Substitutions in a minibinder against an IraD/Gp25-like protein

The target is an IraD/Gp25-like domain-containing protein from Coprobacillus cateniformis.

Target sequence: MMNDEKVGFKFPIGLETAGKTIRLSDEFESIKEAIIIILSTQKGERIMCPDFGCRLKEYMFEPLNSLTEELIRHEIIRSLTKWEKRIEQIEVTFGKAEQGVLKAYIQYVVVSEGEKDGTEFKIVMV

Starting binder, the first baseline: NNKEEAIKKEVEKTAKKISEIFEMDLEEALFIVAVAMAQAYLKDGKDKKEVLKVAEKYEDSGEEYVKEAFEKLKKKV

A model of the two together, with the target as the first chain:
């Protein structure tokens, strides 16, 4: 866990280890990665931390209607509020469901910078 | 009234399923579902007034972010 641009623990400069390089400017990318991990991890999947993640897979077999979308919105916000403390003012919108996939567009403010950012997450529906 | 009772039954049915599947406190699930239903009614162009009355009954059990969503929803009259 290193960043290359703002936090000087990328070591050494200009060389990549076999591991991931983390830069200070990559806080935004680290947050996006964390959001994906939180939303992709089913609660109970991590034996050492069974509360981690969300319950989005439980909606996979529900009819896709306005109520289901709002329940998914609440679950996304609930999970991110609990597990990703570096963001606030979380907003979720949905695109059209195509071929059993619902796109969620997640917008937020990065607390340390006061800047808006966003990421996309795909929810597989049946 | 008949509309309110029908809405209560639908909220209770969905919340029991959510509570059992996720091992969530039933009163927390009731508030989340009622608020989500009111949001869906607004999105579908339906009158949300009776659903809001049902949601208000469960508000004390709600987490803060759901209470904030509820307040915003009430202001969209």
């Amino acid at each position: 866990m290193m960043n290359d641009e703002k936090v000087g623990f990328k070591f050494p400069i200009g060389l990549e280890t076999a591991g991931k390089t983390i830069r200070l400017s990559d806080e935004f990318e680290s947050i996006k990665e964390a959001i994906i991990i939180i939303l992709s991890t089913q609660k109970g999947e991590r034996i050492m931390c069974p509360d981690f993640g969300c319950r989005l897979k439980e909606y996979m077999f529900e009819p896709l209607n306005s109520l289901t979308e709002e329940l998914i919105r609440h679950e996304i916000i609930r999970s991110l509020t609990k597990w990703e403390k570096r963001i606030e003012q979380i907003e979720v919108t949905f695109g059209k469901a195509e071929q059993g996939v619902l796109k969620a567009y997640i917008q937020y403010v990065v607390v340390s910078e006061g800047e808006k950012d966003g990421t996309e997450f795909k929810i597989v529906m049946v | 009234n008949n509309k309110e009772e029908a809405i209560k039954k639908e909220v209770e049915k969905t919340a029991k399923k959510i509570s059992e599947i996720f091992e969530m406190d039933l009163e927390e699930a009731l508030f989340i579902v009622a608020v989500a239903m009111a949001q869906a009614y607004l999105k579908d162009g339906k009158d949300k007034k009776e659903v809001l009355k049902v949601a208000e009954k469960y508000e004390d059990s709600g987490e803060e972010y759901v209470k904030e969503a509820f307040e915003k929803l009430k202001k969209k009259v």

Every structure and outcome here is a model's prediction, plausible but untested by measurement.

1. Problem: The substitution D44->E lengthens an acidic side chain in the binder's second helix, where aspartate hydrogen-bonds to target S66. Does this variant hold the target more tightly? Solution: Seemingly not; its predicted grip stays similar, and the baseline stands. Glutamate keeps the hydrogen bond and also rests against the serine, with no apparent benefit.

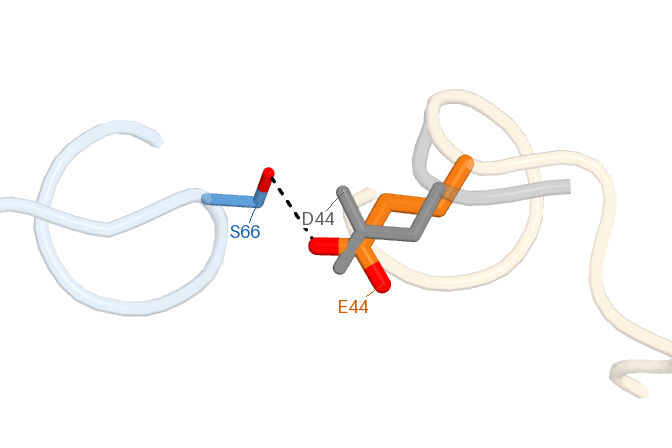
D44->E beside target S66, with the old side chain gray, the new one orange and target residues blue. These views use one predicted model apiece and draw its polar contacts as dashes; the description keeps to bonds found in a majority of the models.

2. Problem: Binder I32, in the second helix, lies against target H74, while binder K72, in the fourth, grazes target E91. Would I32->Q with K72->R be expected to raise or lower binding? Solution: Lower it sharply, most likely. The model cannot place this variant reliably. A polar amide may suit the histidine's ring less well than isoleucine does, but neither substitution is tested alone.

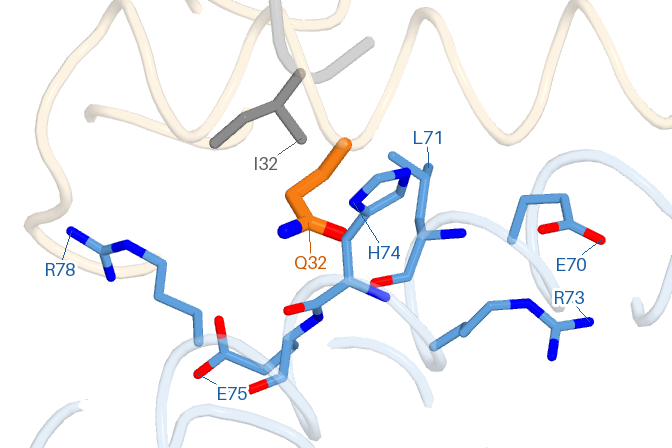
I32->Q, overlaid on the baseline's pose, near target L71, H74 and R78.

3. Problem: Binder I21, in the first helix, touches target E58. In the second helix, A36 meets target E70 and L71, and A40 meets target S66 and L67. Is binding worse or better with I21->H, A36->T and A40->L? Solution: Much worse, by prediction, with no dependable bound structure. Leucine may crowd position 40, or the two more polar residues may weaken nonpolar contacts.

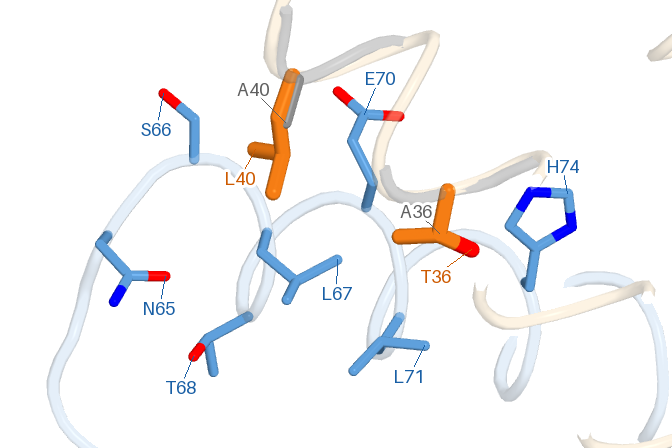
A36->T and A40->L, overlaid on the baseline's pose, near target S66, L67, E70 and L71.

4. Problem: Binder F22, in the first helix, leans on target R55 and Y59. Binder M37 touches target L67, and the binder's loop residue E63 has no lasting partner. Does a variant with F22->I, M37->W and E63->D outperform the baseline? Solution: No; it is predicted to underperform badly, and its placement is uncertain. Tryptophan's bulk is one possible cause, though all three substitutions remain suspects.

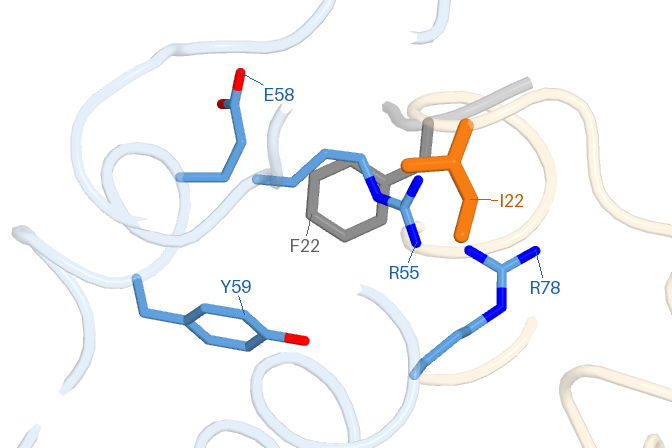
F22->I, overlaid on the baseline's pose, near target R55, E58 and Y59.

5. Problem: Binder E28 forms a salt bridge with target R78. Binder Q39 touches target E70 and hydrogen-bonds to H74. Binder Y65 bonds to the backbone of target H74 and lies against I77 and R78. Do E28->Y, Q39->N and Y65->S leave binding better or worse? Solution: Far worse in the model, which finds no trustworthy arrangement. Removing a charge, shortening an amide and deleting a ring plausibly costs several contacts at once.

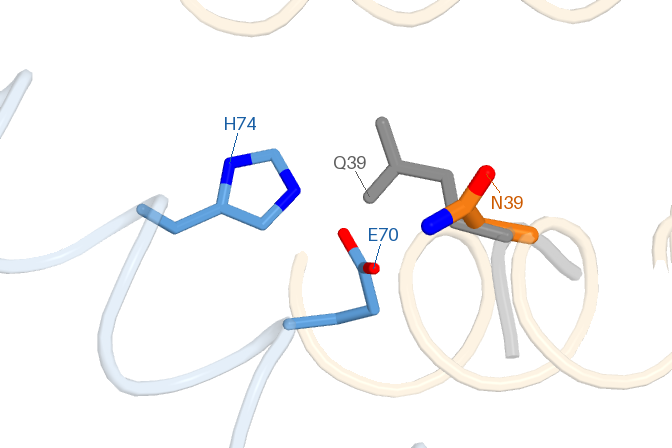
Q39->N, overlaid on the baseline's pose, near target E70 and H74.

6. Problem: Binder Q39 reaches target E70 and H74, and binder A69, in the fourth helix, just brushes that histidine. Does the variant with Q39->V and A69->M hold on more tightly? Solution: Seemingly not; its predicted grip loosens greatly, and no convincing complex emerges. Valine lacks a hydrogen-bonding side chain and favors helices less, while methionine may need more room than is available.

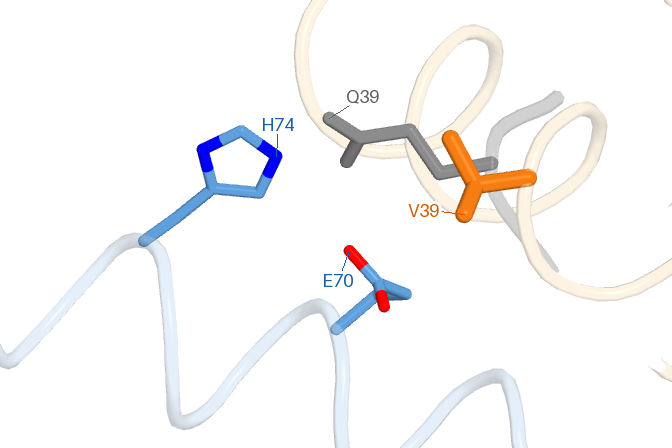
Q39->V near target E70 and H74.

7. Problem: Binder I32 sits against target H74. Relative to the baseline, would I32->L be expected to raise or lower binding? Solution: Raise it, most likely, and this variant becomes the baseline. Leucine meets the same histidine, so no new partner explains the gain. It branches farther from the backbone, which may suit both the helix and the ring it covers.

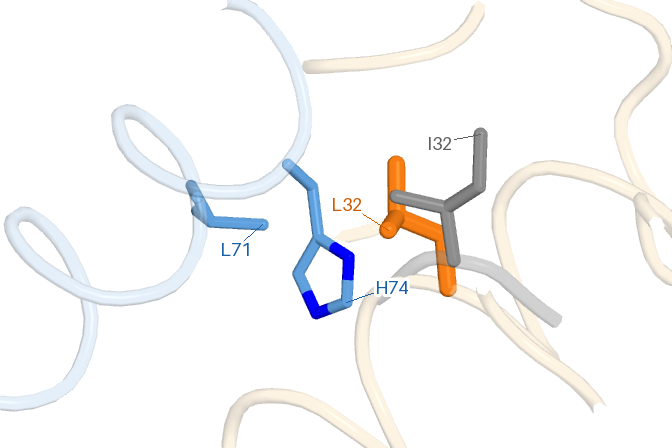
I32->L near target L71 and H74.

8. Problem: In the binder's first helix, I18 only skims target Y59, while F22 contacts target R55, E58 and Y59. Is binding worse or better with I18->Y and F22->L? Solution: Better, the model predicts, and both are carried forward. Y18 lies against target Y59, E62 and L71 and hydrogen-bonds to E62. L22 still touches target R55 and Y59 and adds a backbone hydrogen bond to R55, which binder E23 now meets too. The ring at 18 may fill space while its hydroxyl serves the acid, though the pair shares the credit.

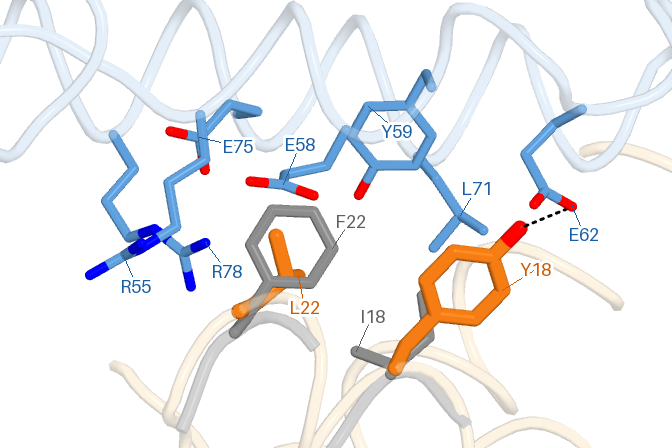
I18->Y and F22->L near target R55, Y59, E62 and L71.

9. Problem: Binder L22 engages target R55 and Y59, binder Q39 engages target E70 and H74, and binder Y65 now rests on target H74 and I77. Does a variant with L22->I, Q39->S and Y65->F outperform the baseline? Solution: No; it is predicted to underperform. I22 loses target Y59 and the backbone bond to R55, and S39 bonds to target E70 instead of H74. F65 keeps the tyrosine's contacts, so the first two substitutions seem likelier causes.

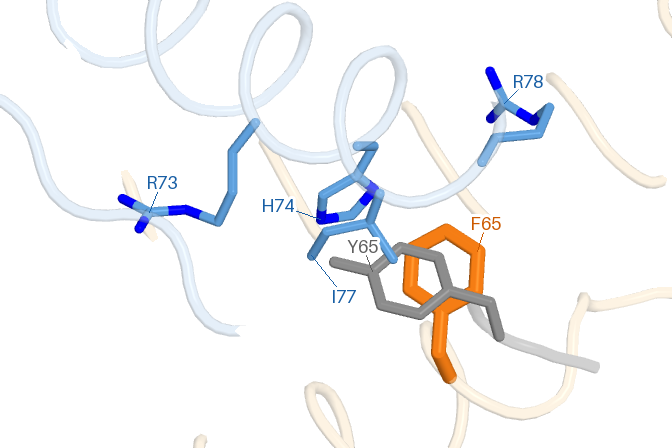
Y65->F near target R73, H74, I77 and R78.

10. Problem: Binder L22 touches target R55 and Y59, with a backbone hydrogen bond to the arginine. Does L22->Y leave binding better or worse than the baseline? Solution: Worse, by prediction. Y22 hydrogen-bonds to target Y59 and reaches E75, and binder I21 takes over the backbone bond to target R55. However, binder Y18 loses its bond to target E62, suggesting that the larger ring shifts the helix.

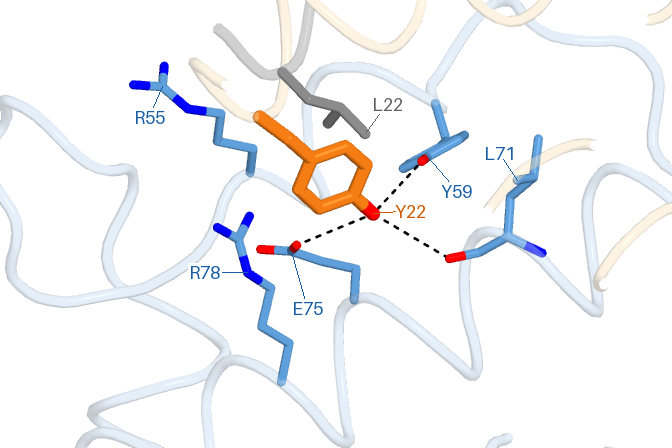
L22->Y near target R55, Y59 and E75.

11. Problem: Binder A36 faces target E70 and L71. Does the A36->L variant hold the target more tightly? Solution: Seemingly yes; its predicted grip tightens, and it becomes the baseline. Leucine keeps both partners and probably fills the space beside the target's leucine more fully. Binder I21 gains target R55 and Y59, plus a backbone bond to R78. These gains apparently outweigh losing the binder's Q39 hydrogen bond to target H74 and its E63 salt bridge to target R78.

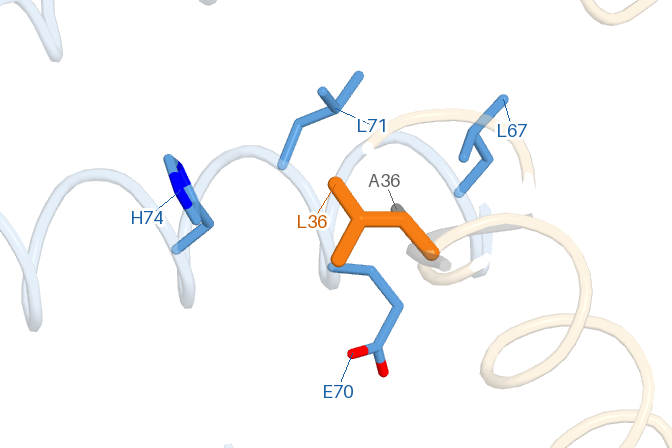
A36->L near target L67, E70, L71 and H74.

12. Problem: Binder D44 still hydrogen-bonds to target S66. On the present baseline, would D44->E be expected to raise or lower binding? Solution: Lower it, most likely. As in the first variant, glutamate keeps the bond and adds contact with the serine. The contacts do not explain why a previously neutral substitution now costs something.

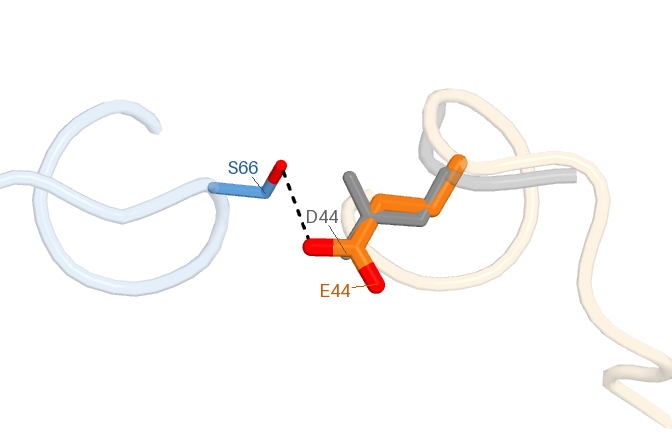
D44->E near target S66.

13. Problem: Binder I21 now contacts target R55, E58, Y59 and R78. Binder A40 touches target S66 and L67, and binder Y65 touches and hydrogen-bonds to target H74. Is binding worse or better with I21->K, A40->L and Y65->R? Solution: Much worse, by prediction, and the docking is unreliable. The new positive charges may be repelled by nearby target arginines. A40->L also appears in the third variant, but is never isolated.

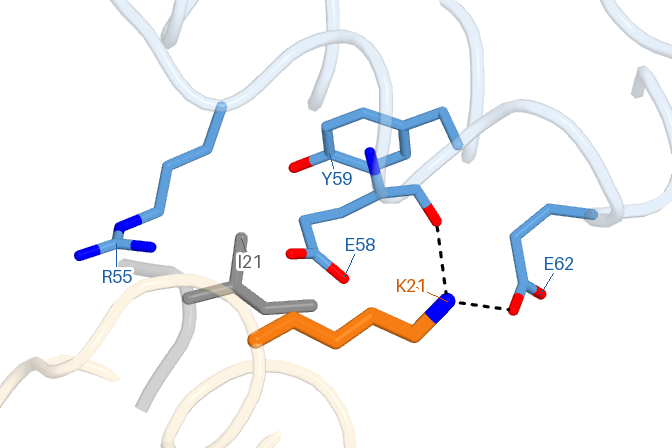
I21->K near target R55, E58, Y59 and E62.

14. Problem: Binder M37, in the second helix, lies against target L67. Does the M37->L variant outperform the baseline? Solution: No; it is predicted to underperform by a wide margin. L37 still meets target L67, but binder A40 loses that contact, and binder E23 comes near target D51, another acid. A small shift in docking may be responsible.

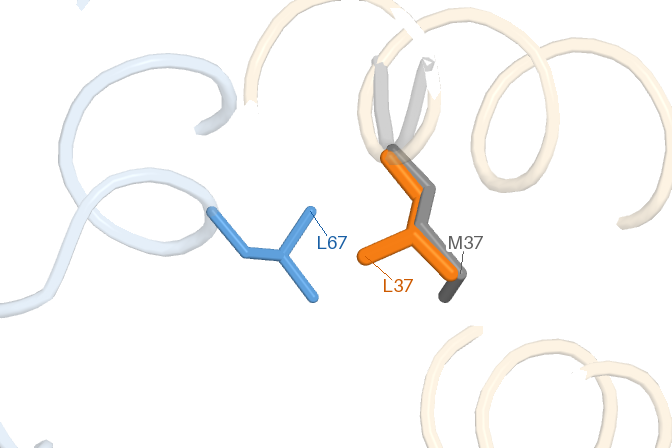
M37->L near target L67.

15. Problem: Binder M37 touches target L67, while K48 and V66, in the binder's third and fourth helices, make no consistent contact with the target. Do M37->L, K48->A and V66->G together leave binding better or worse? Solution: Better, in the model, and all three enter the baseline. L37 only grazes target L67. Binder E23 gains contact with target R78, and binder Y65 gains target I77 while losing its hydrogen bond to H74. Since M37->L alone fares badly, one or both companions apparently compensate, perhaps by letting the helices settle differently.

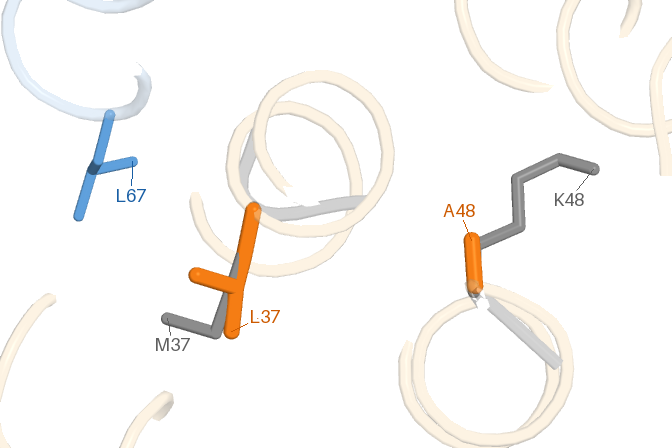
M37->L and K48->A, with target L67.

16. Problem: Binder Y18 spans target Y59, E62 and L71, and binder L36 meets target E70 and L71. Does restoring the starting residues, with Y18->I and L36->A, give a tighter hold? Solution: Seemingly not; the predicted grip loosens greatly. I18 touches only target Y59. A36 keeps its partners, but binder I21 loses target R55, Y59 and R78. A few contacts return elsewhere, yet the two smaller side chains probably leave the interface underfilled.

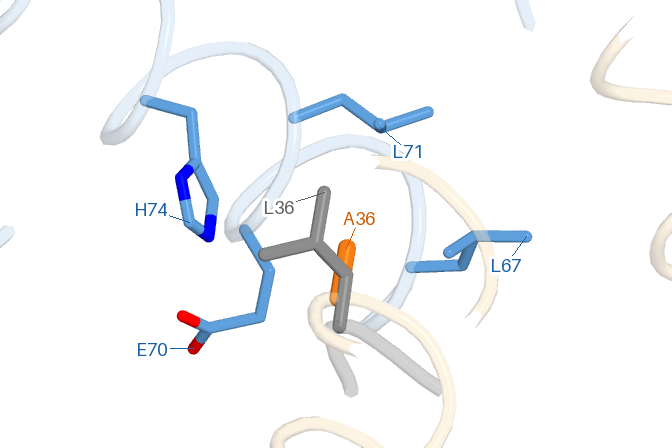
L36->A near target L67, E70, L71 and H74.

17. Problem: Binder L22 now makes a backbone hydrogen bond to target R78. Would L22->F be expected to raise or lower binding? Solution: Lower it, most likely. The ring reaches target L71, but the backbone bond disappears, and binder E23 no longer lies against target R55 and R78. As with tyrosine, a ring here seems to disturb its neighbors.

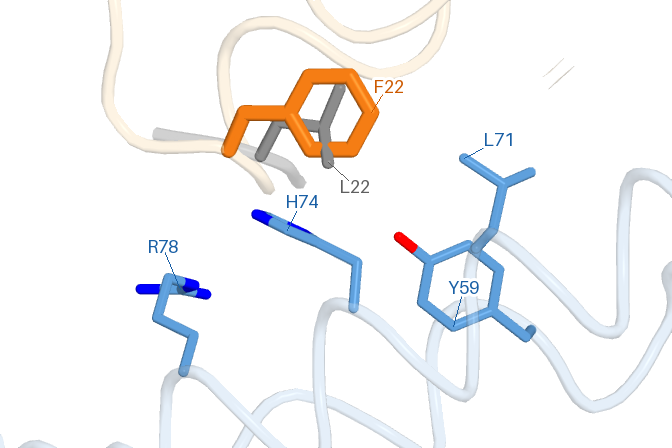
L22->F near target Y59, L71 and R78.

18. Problem: In the binder's first helix, T14 brushes target L67, Y18 spans target Y59, E62 and L71, and L22 bonds to target R78. Is binding worse or better with T14->I, Y18->I and L22->F? Solution: Much worse, by prediction. I14 remains peripheral, I18 keeps only target L71, and F22 meets target R55, Y59 and E75. Binder I21 loses target Y59 and R78, and binder E23 loses its salt bridge to target K43. Losing the link from position 18 to target E62 may compound the cost of phenylalanine.

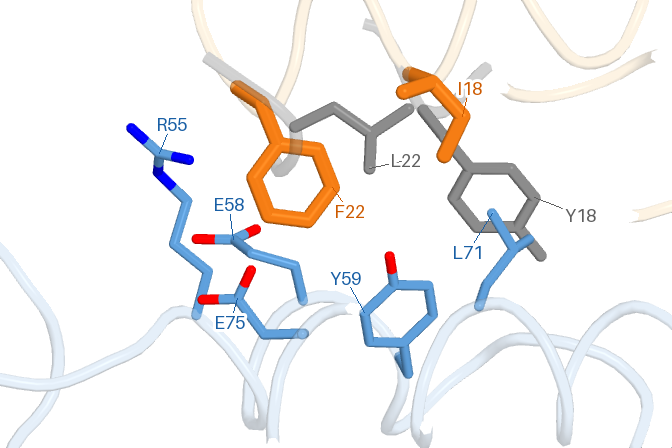
L22->F and Y18->I near target R55, Y59 and L71, with the old binder overlaid on the new pose.

19. Problem: Binder Y18 lies against target Y59, E62 and L71 and hydrogen-bonds to the glutamate. Does the Y18->K variant outperform the baseline? Solution: No; predicted performance is on par, so tyrosine stays. K18 gives up the ring's contacts but forms a salt bridge with target E62, while binder K17 loses its own. Engaging that acid may matter more here than being aromatic.

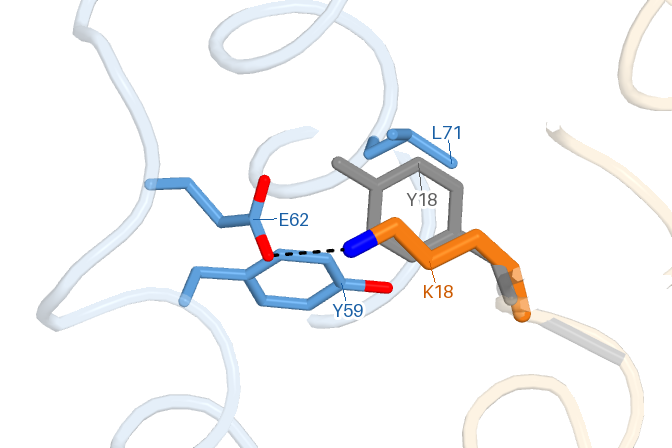
Y18->K near target Y59, E62 and L71.

The best design is variant 15, which carries I18->Y, F22->L, I32->L, A36->L, M37->L, K48->A and V66->G. It is predicted to bind far better than the starting binder, with a confidently modelled interface.

Final sequence: NNKEEAIKKEVEKTAKKYSEILEMDLEEALFLVAVLLAQAYLKDGKDAKEVLKVAEKYEDSGEEYGKEAFEKLKKKV

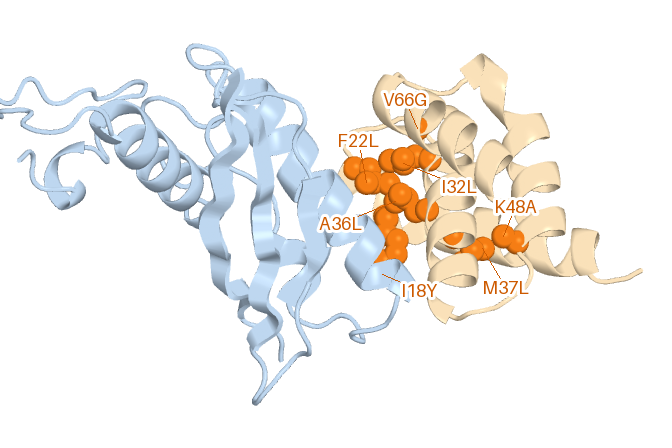
The final complex, with the target pale blue, the binder pale orange and side chains that differ from the start as orange spheres.

The predictions favor a nonpolar center bordered by polar partners. Leucine suits binder position 32, against target H74, and position 36, against target E70 and L71; each gain is shown by a single substitution. Position 18 seems to want a long side chain that engages target E62, either tyrosine or lysine. Isoleucine at 21 covers target R55, E58 and Y59, and leucine at 22 does better than either aromatic residue tried.

Around this center, the favored design pairs binder K17 with target E62, binder E23 with target K43, R55 and R78, and binder K43 with target E69 and E70. It keeps binder Q39 against target E70, the small binder A40 against target S66 and L67, and binder Y65 over target H74 and I77. Aspartate at 44 is long enough to bond to target S66.

The predictions argue against rings at 22, glutamate at 44, and leucine at 37 introduced without its accompanying substitutions. Isoleucine at 18, polar residues at 21 or 32, shorter residues at 39 and bulk at 40 also merit caution, although these are introduced only in combinations.